# Reading the interface of a helical minibinder

The starting design is a 69-residue minibinder that lays two helices against a largely helical surface of its target, an Immunity protein 63 domain-containing protein from Enterobacteriaceae.

Target sequence, possibly a single domain of the protein: MLTNINDLQKQVDMLVAKIDFPAQSIILHTSPVGDGTPYISFENGKYNYICSERGYEFSRKVTSSIDELLYWIIYDFVHAVAVDYETL

Starting binder sequence: SEKDRRRKRQIRILRIKLALFQSLGKQAQEEYDKTPPGSKEGIFLLRRVNVFAKEIADTKGRIAELEAM

Predicted complex (target, then binder):
């Protein structure tokens, strides 16, 4: 579990570093943040990408593919950067 | 109008997303081009190239829809 998340964090860092926008890092969470920020768990051979707010889970995406999980993380990052950049 | 301002803001956000996906796609393509034919690394990178190509196409399509309104 932790080894897989550390490996995933390294891959995220490498992809983000290749973007020609101001560099920002993504911190992957493995426990609920509670403000809608996604967190990751690994259960029964599957990765869960979970969004919750004040203890209420409102989104859960499940995959056995670490590449698909990586894509969800990058997609959310691209959206957040685009929104931040447009606001400036 | 308020609808028009929201539509224009959406287009601006999508154009930034498009540039980001294009940058990611270009980097994935460059890494793929360095791999030996049929290599395991190449197969993996080609999937990534295809994912970003799809996002680029989808984003362009969304922009075109909003611009036609």

On binder helix 1, Arg9 and Arg12 form salt bridges with target Glu86. Binder Ile13, Ile16, Lys17, Leu20 and Phe21 cover the target from Tyr75 to Glu86, while binder Leu24 and Gln27 reach target Ile19 and Lys18. From binder helix 2, Val51, Phe52 and Glu55 meet the patch formed by target Tyr71, Ile74 and Tyr75.

All structures here are predicted, and each outcome comes from scoring their interfaces, not from measurement. Each variant makes one change to the parent, the best binder so far.

## Helix 2 at target Tyr71 and Ile74

The variant p.Phe52Lys scores far below the parent. The original ring rests against target Ile74, and with lysine the binder cannot be placed reliably. A charged amine is probably a poor partner for this nonpolar spot.

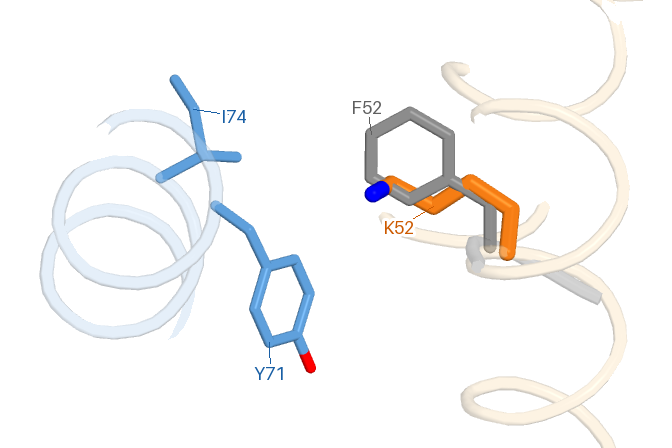
The p.Phe52Lys variant laid onto the parent's pose, with the old side chain gray, the new one orange, and target Tyr71 and Ile74 blue. Each close-up shows one of several predicted models, with close polar atoms joined by dashes; some don't hold up in repeat predictions, and the text doesn't count them.

With p.Glu55Leu, the design scores above the parent and replaces it. Glutamate lies against target Tyr71 and Tyr75 and hydrogen bonds to the former. Leucine gives up that bond, keeps both neighbors and adds target Ile74, suggesting that nonpolar coverage is worth more here. Elsewhere, binder Phe44 meets target Gln11 and binder Arg47 gains a salt bridge to target Asp67, while binder Phe21 leaves target Tyr75.

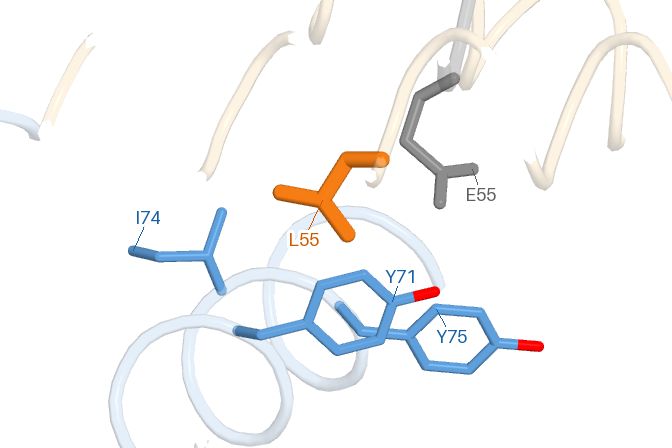
The change p.Glu55Leu beside target Tyr71, Ile74 and Tyr75.

## Helix 1 at target Glu86

The change p.Arg9Ile scores far below the parent. Arginine both touches target Glu86 and pairs with its charge, whereas the isoleucine variant has no dependable predicted placement. Losing the salt bridge is a likely cause, since a short hydrocarbon cannot replace it.

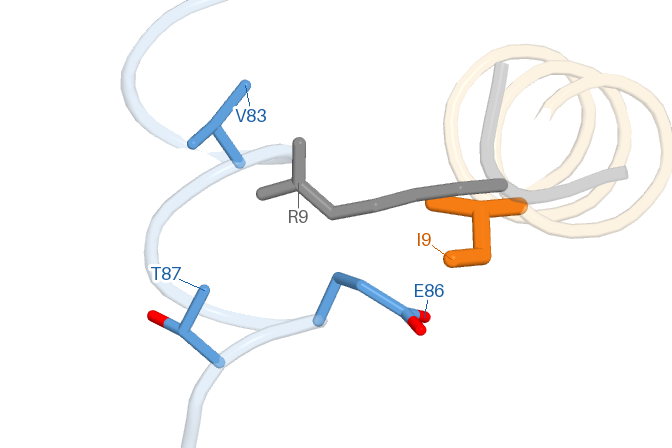
The change p.Arg9Ile near target Val83, Glu86 and Thr87.

Exchanging isomers in p.Ile16Leu puts the score far below the parent's. Both side chains touch target Ala82, Tyr85 and Glu86, so the contacts do not explain the drop. The position of the side chain's branch may matter to the fit.

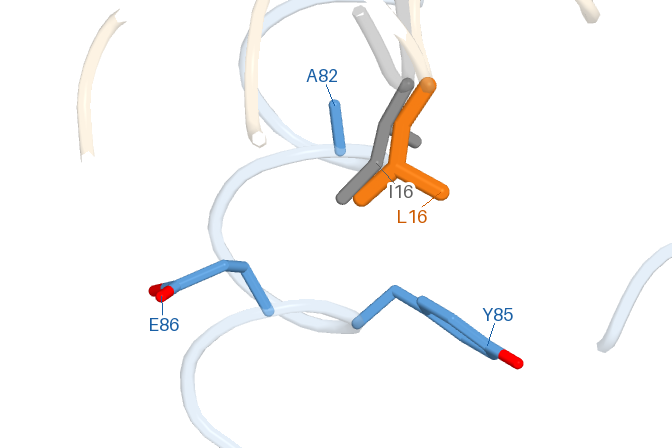
The change p.Ile16Leu against target Ala82, Tyr85 and Glu86.

## Along the target from Asp67 to Glu86

On helix 2, p.Val51Asn scores far below the parent. Valine touches target Asp67 and Tyr71, but asparagine retains only Tyr71. Neighbors shift too, with binder Arg48 losing target Leu70 and binder Phe52 trading target Leu15 for Ile74. Partly burying an amide with no hydrogen bond to the target may be costly.

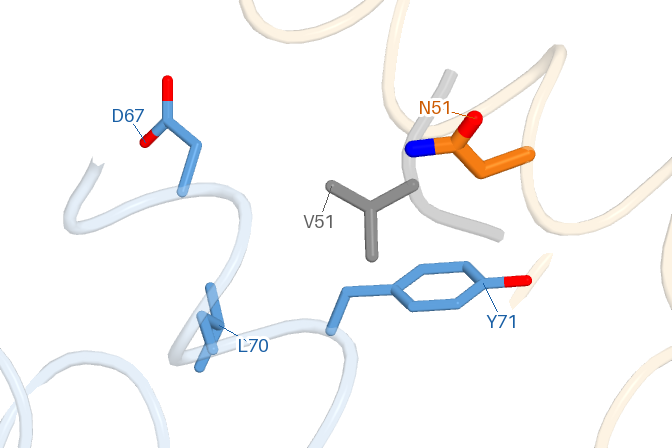
The change p.Val51Asn with target Asp67, Leu70 and Tyr71.

For p.Lys17Tyr, the score falls far below the parent's. In the parent, lysine hydrogen bonds to target Tyr75 and His79 and lies along Val78, His79 and Ala82. Tyrosine leaves the complex uncertain, perhaps because its rigid ring cannot fit where a flexible chain does.

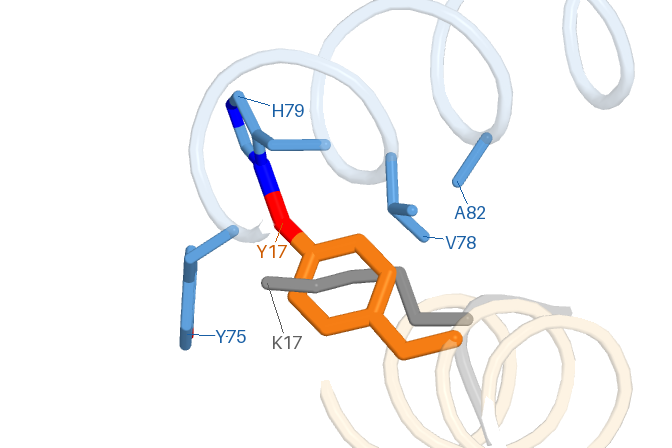
The change p.Lys17Tyr among target Tyr75, Val78, His79 and Ala82.

The variant p.Phe21Gln scores far below the parent. The binder's ring covers target Ile74 and Val78, and glutamine yields no trustworthy arrangement of the chains. These aliphatic target residues plausibly need a hydrophobic partner.

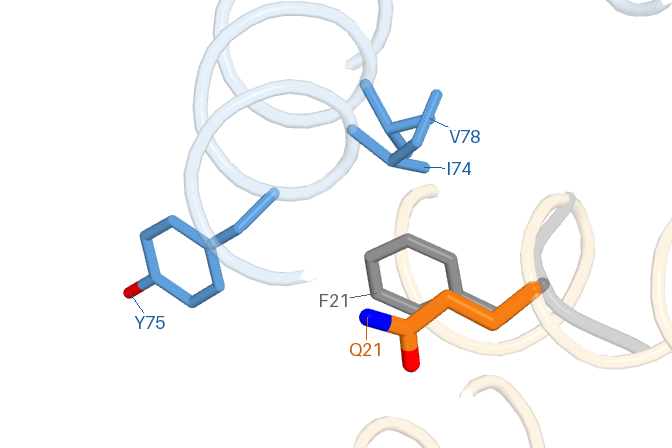
The p.Phe21Gln variant laid onto the parent's pose, with target Ile74, Tyr75 and Val78.

With p.Arg12Lys, the design scores about level with the parent, which stays. Lysine still touches target Glu86 but lacks arginine's salt bridge. That bridge seems dispensable, possibly because binder Arg9 can pair with the same carboxylate.

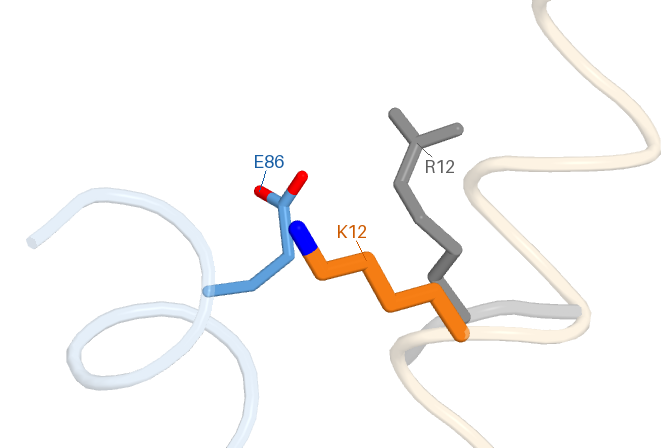
The change p.Arg12Lys beside target Glu86.

## The target's Ile19 loop and the helix beside it

The change p.Leu20Tyr scores above the parent and is carried forward. Leucine touches target Phe21, Val78 and Val81, and tyrosine keeps these while reaching target Ile19. Binder Leu24 also gains target Val16. The larger ring appears to fill the space between the target's loop and helix more fully.

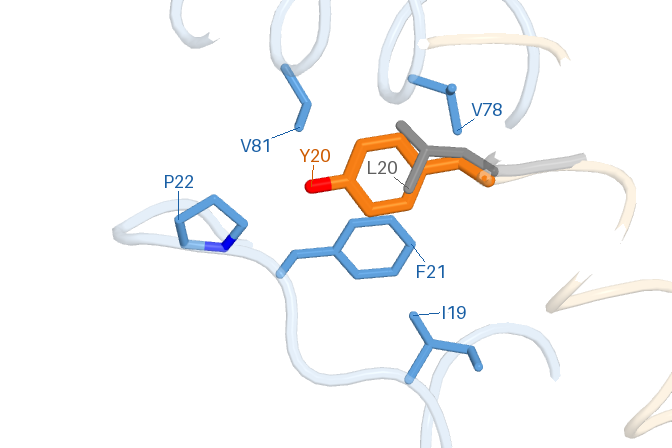
The change p.Leu20Tyr with target Ile19, Phe21, Pro22, Val78 and Val81.

Next, p.Leu55Val scores below this new parent. Valine keeps target Tyr71 and Tyr75 but misses Ile74, which binder Phe21 also loses. Being nonpolar is apparently only part of leucine's value, and its reach seems to count too.

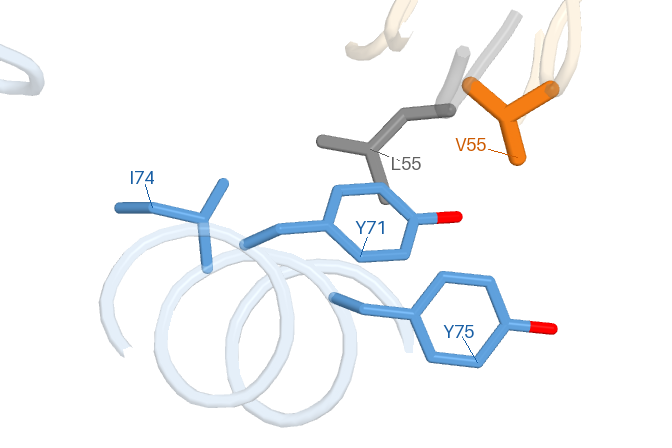
The change p.Leu55Val against target Tyr71, Ile74 and Tyr75.

With p.Leu24Gln, the score lands far below the parent's. Leucine nestles against target Val16, Ile19 and Phe21, whereas glutamine only grazes target Leu15, Ala17 and Lys18. Binder Tyr20, Phe21 and Gln27 shed contacts as well, so a polar group here probably unsettles a shared hydrophobic cluster.

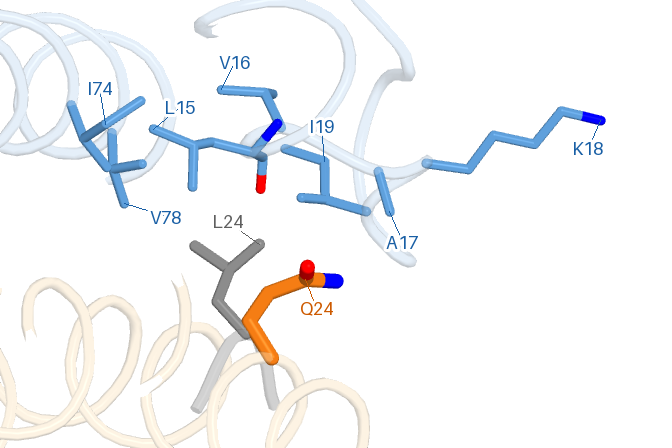
The change p.Leu24Gln near target Leu15 through Ile19, Ile74 and Val78.

## Helix 1 at target Ala82

The variant p.Ile16Trp scores far below the parent. Isoleucine's contacts with target Ala82, Tyr85 and Glu86 give way to an unreliable model of the complex. Taken with the leucine result, this suggests a site that selects for shape as well as hydrophobicity.

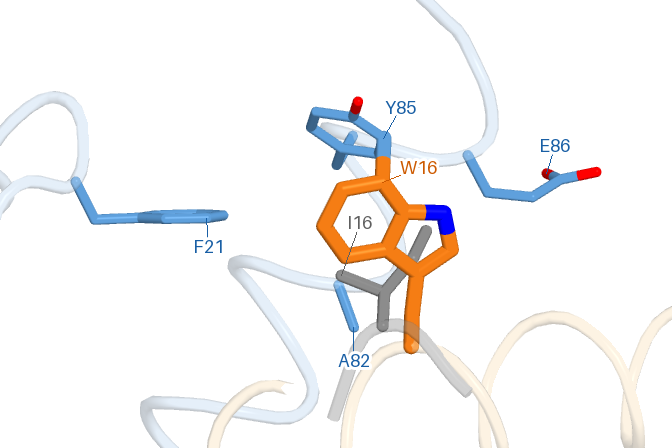
The change p.Ile16Trp with target Phe21, Ala82, Tyr85 and Glu86.

Removing a side chain, p.Lys17Gly scores far below the parent. Glycine offers nothing in place of lysine's contacts with target Tyr75, Val78, His79 and Ala82, and the binder's position becomes uncertain. Its backbone flexibility may also destabilize helix 1.

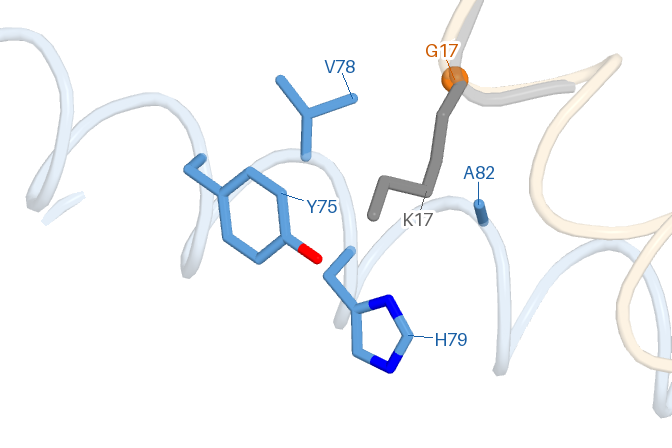
The p.Lys17Gly variant laid onto the parent's pose, with target Tyr75, Val78, His79 and Ala82.

## Around target Gln11, Lys18, His79 and Asp67

The change p.Arg48His scores about even with the parent and is not kept. Histidine preserves the packing against target Met14 and Leu15 but drops arginine's hydrogen bond to target Gln11. Either that bond adds little, or new contacts from binder Val51 and Asp58 compensate.

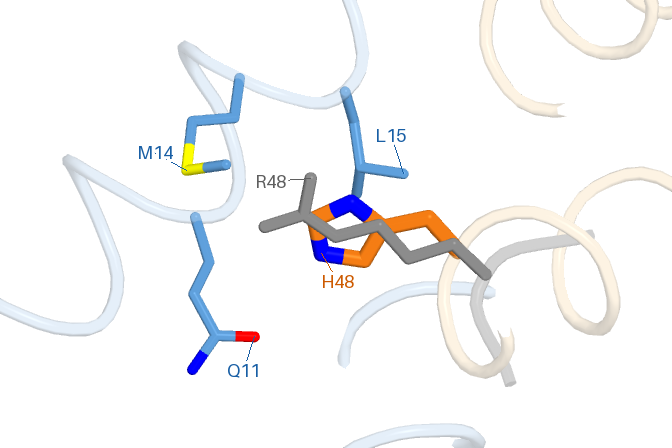
The change p.Arg48His beside target Gln11, Met14 and Leu15.

For p.Glu31Tyr, the score is essentially unchanged, and the parent stays. A salt bridge to target Lys18 becomes a hydrogen bond to its backbone, with packing against target Lys18 and Ile19. Nearby contacts rearrange, and the gains and losses seem to cancel.

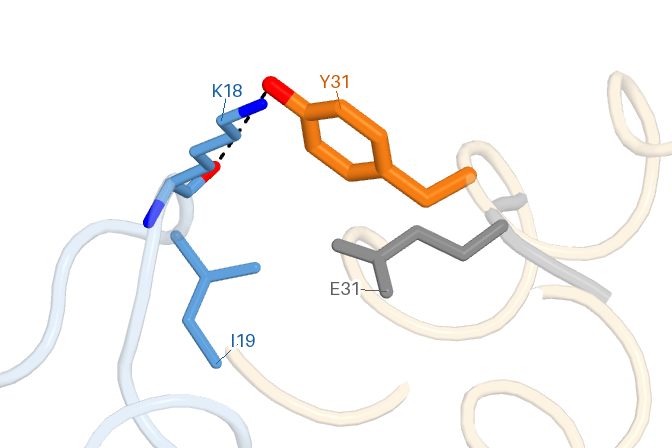
The change p.Glu31Tyr at target Lys18 and Ile19.

The variant p.Lys17Thr scores on a par with the parent and is not adopted. Threonine loses the hydrogen bonds to target Tyr75 and His79 and only brushes lysine's partners, while binder Phe21 and Ile13 pick up those same aromatic residues. The bonds therefore look replaceable, which points toward bulk for tyrosine and flexibility for glycine as the earlier problems.

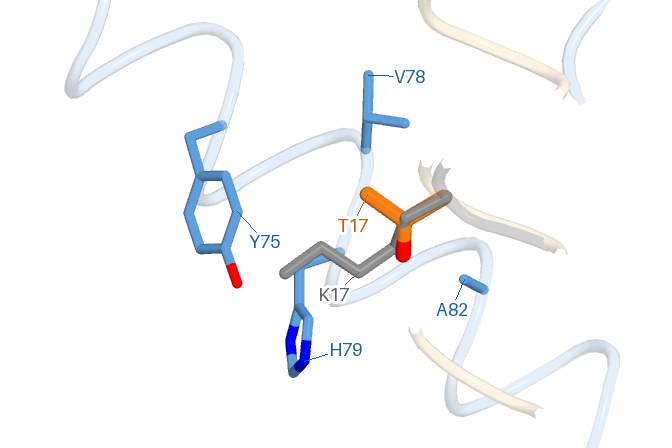
The change p.Lys17Thr among target Tyr75, Val78, His79 and Ala82.

With p.Arg48Phe, the design scores above the parent and takes its place. The ring gives up arginine's hydrogen bond to target Gln11 and contact with Met14, settling against target Gln11, Val12, Leu15, Leu70 and Ile74. It likely fills a mostly hydrophobic recess that neither arginine nor histidine occupies. Meanwhile, binder Tyr20 shifts from target Ile19 and Phe21 to Pro22, and binder Gln27 hydrogen bonds to the backbone of target Asp20.

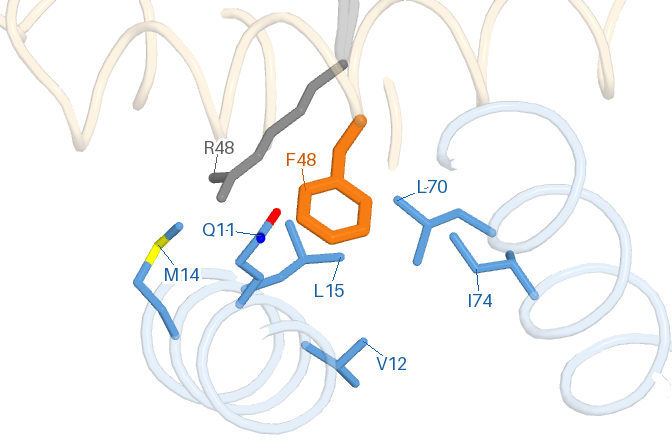
The change p.Arg48Phe with target Gln11, Val12, Met14, Leu15, Leu70 and Ile74.

Beside it, p.Arg47Gln scores about the same as the parent, so arginine remains. Arginine forms a salt bridge with target Asp67, hydrogen bonds to Gln11 and touches Ile66 and Leu70. Glutamine keeps target Leu70 and hydrogen bonds to Asp67, suggesting that a neutral polar partner suffices.

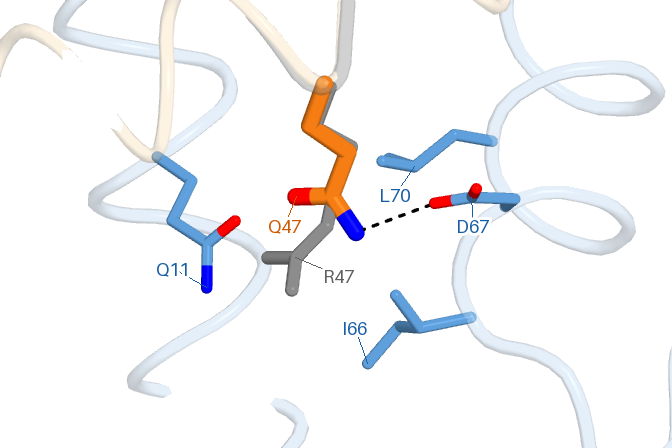
The change p.Arg47Gln near target Gln11, Ile66, Asp67 and Leu70.

## The whole interface

The best design combines p.Glu55Leu, p.Leu20Tyr and p.Arg48Phe. It scores far above the starting design, and its interface is predicted with confidence.

Final binder sequence: SEKDRRRKRQIRILRIKLAYFQSLGKQAQEEYDKTPPGSKEGIFLLRFVNVFAKLIADTKGRIAELEAM

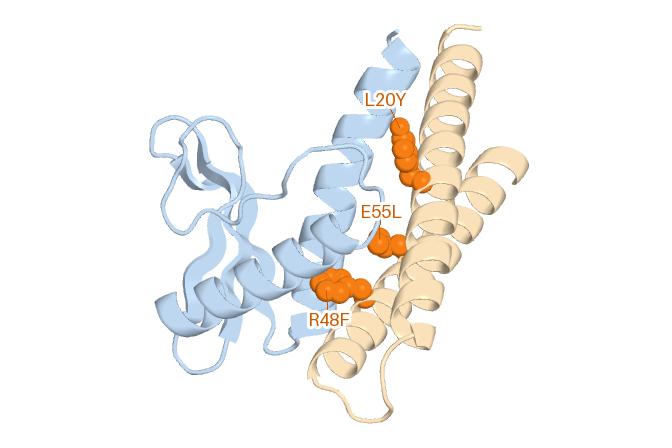
The final complex, with the target pale blue, the binder pale orange and the side chains that differ from the start as orange spheres.

The predictions favor a broad hydrophobic face across both binder helices: aromatic rings at positions 20, 21, 48 and 52, leucines at 24 and 55, valine at 51 and isoleucine at 16. They also favor keeping binder Arg9 opposite target Glu86. Other binder positions allow some freedom, accepting lysine at 12, threonine at 17, tyrosine at 31 or glutamine at 47.

For predicted binding, avoid polar or charged replacements at binder positions 21, 24, 51 and 52, and avoid losing the salt bridge at 9. Shape matters as well, since the predictions disfavor leucine or tryptophan at 16, tyrosine or glycine at 17, and shortening the leucine at 55 to valine.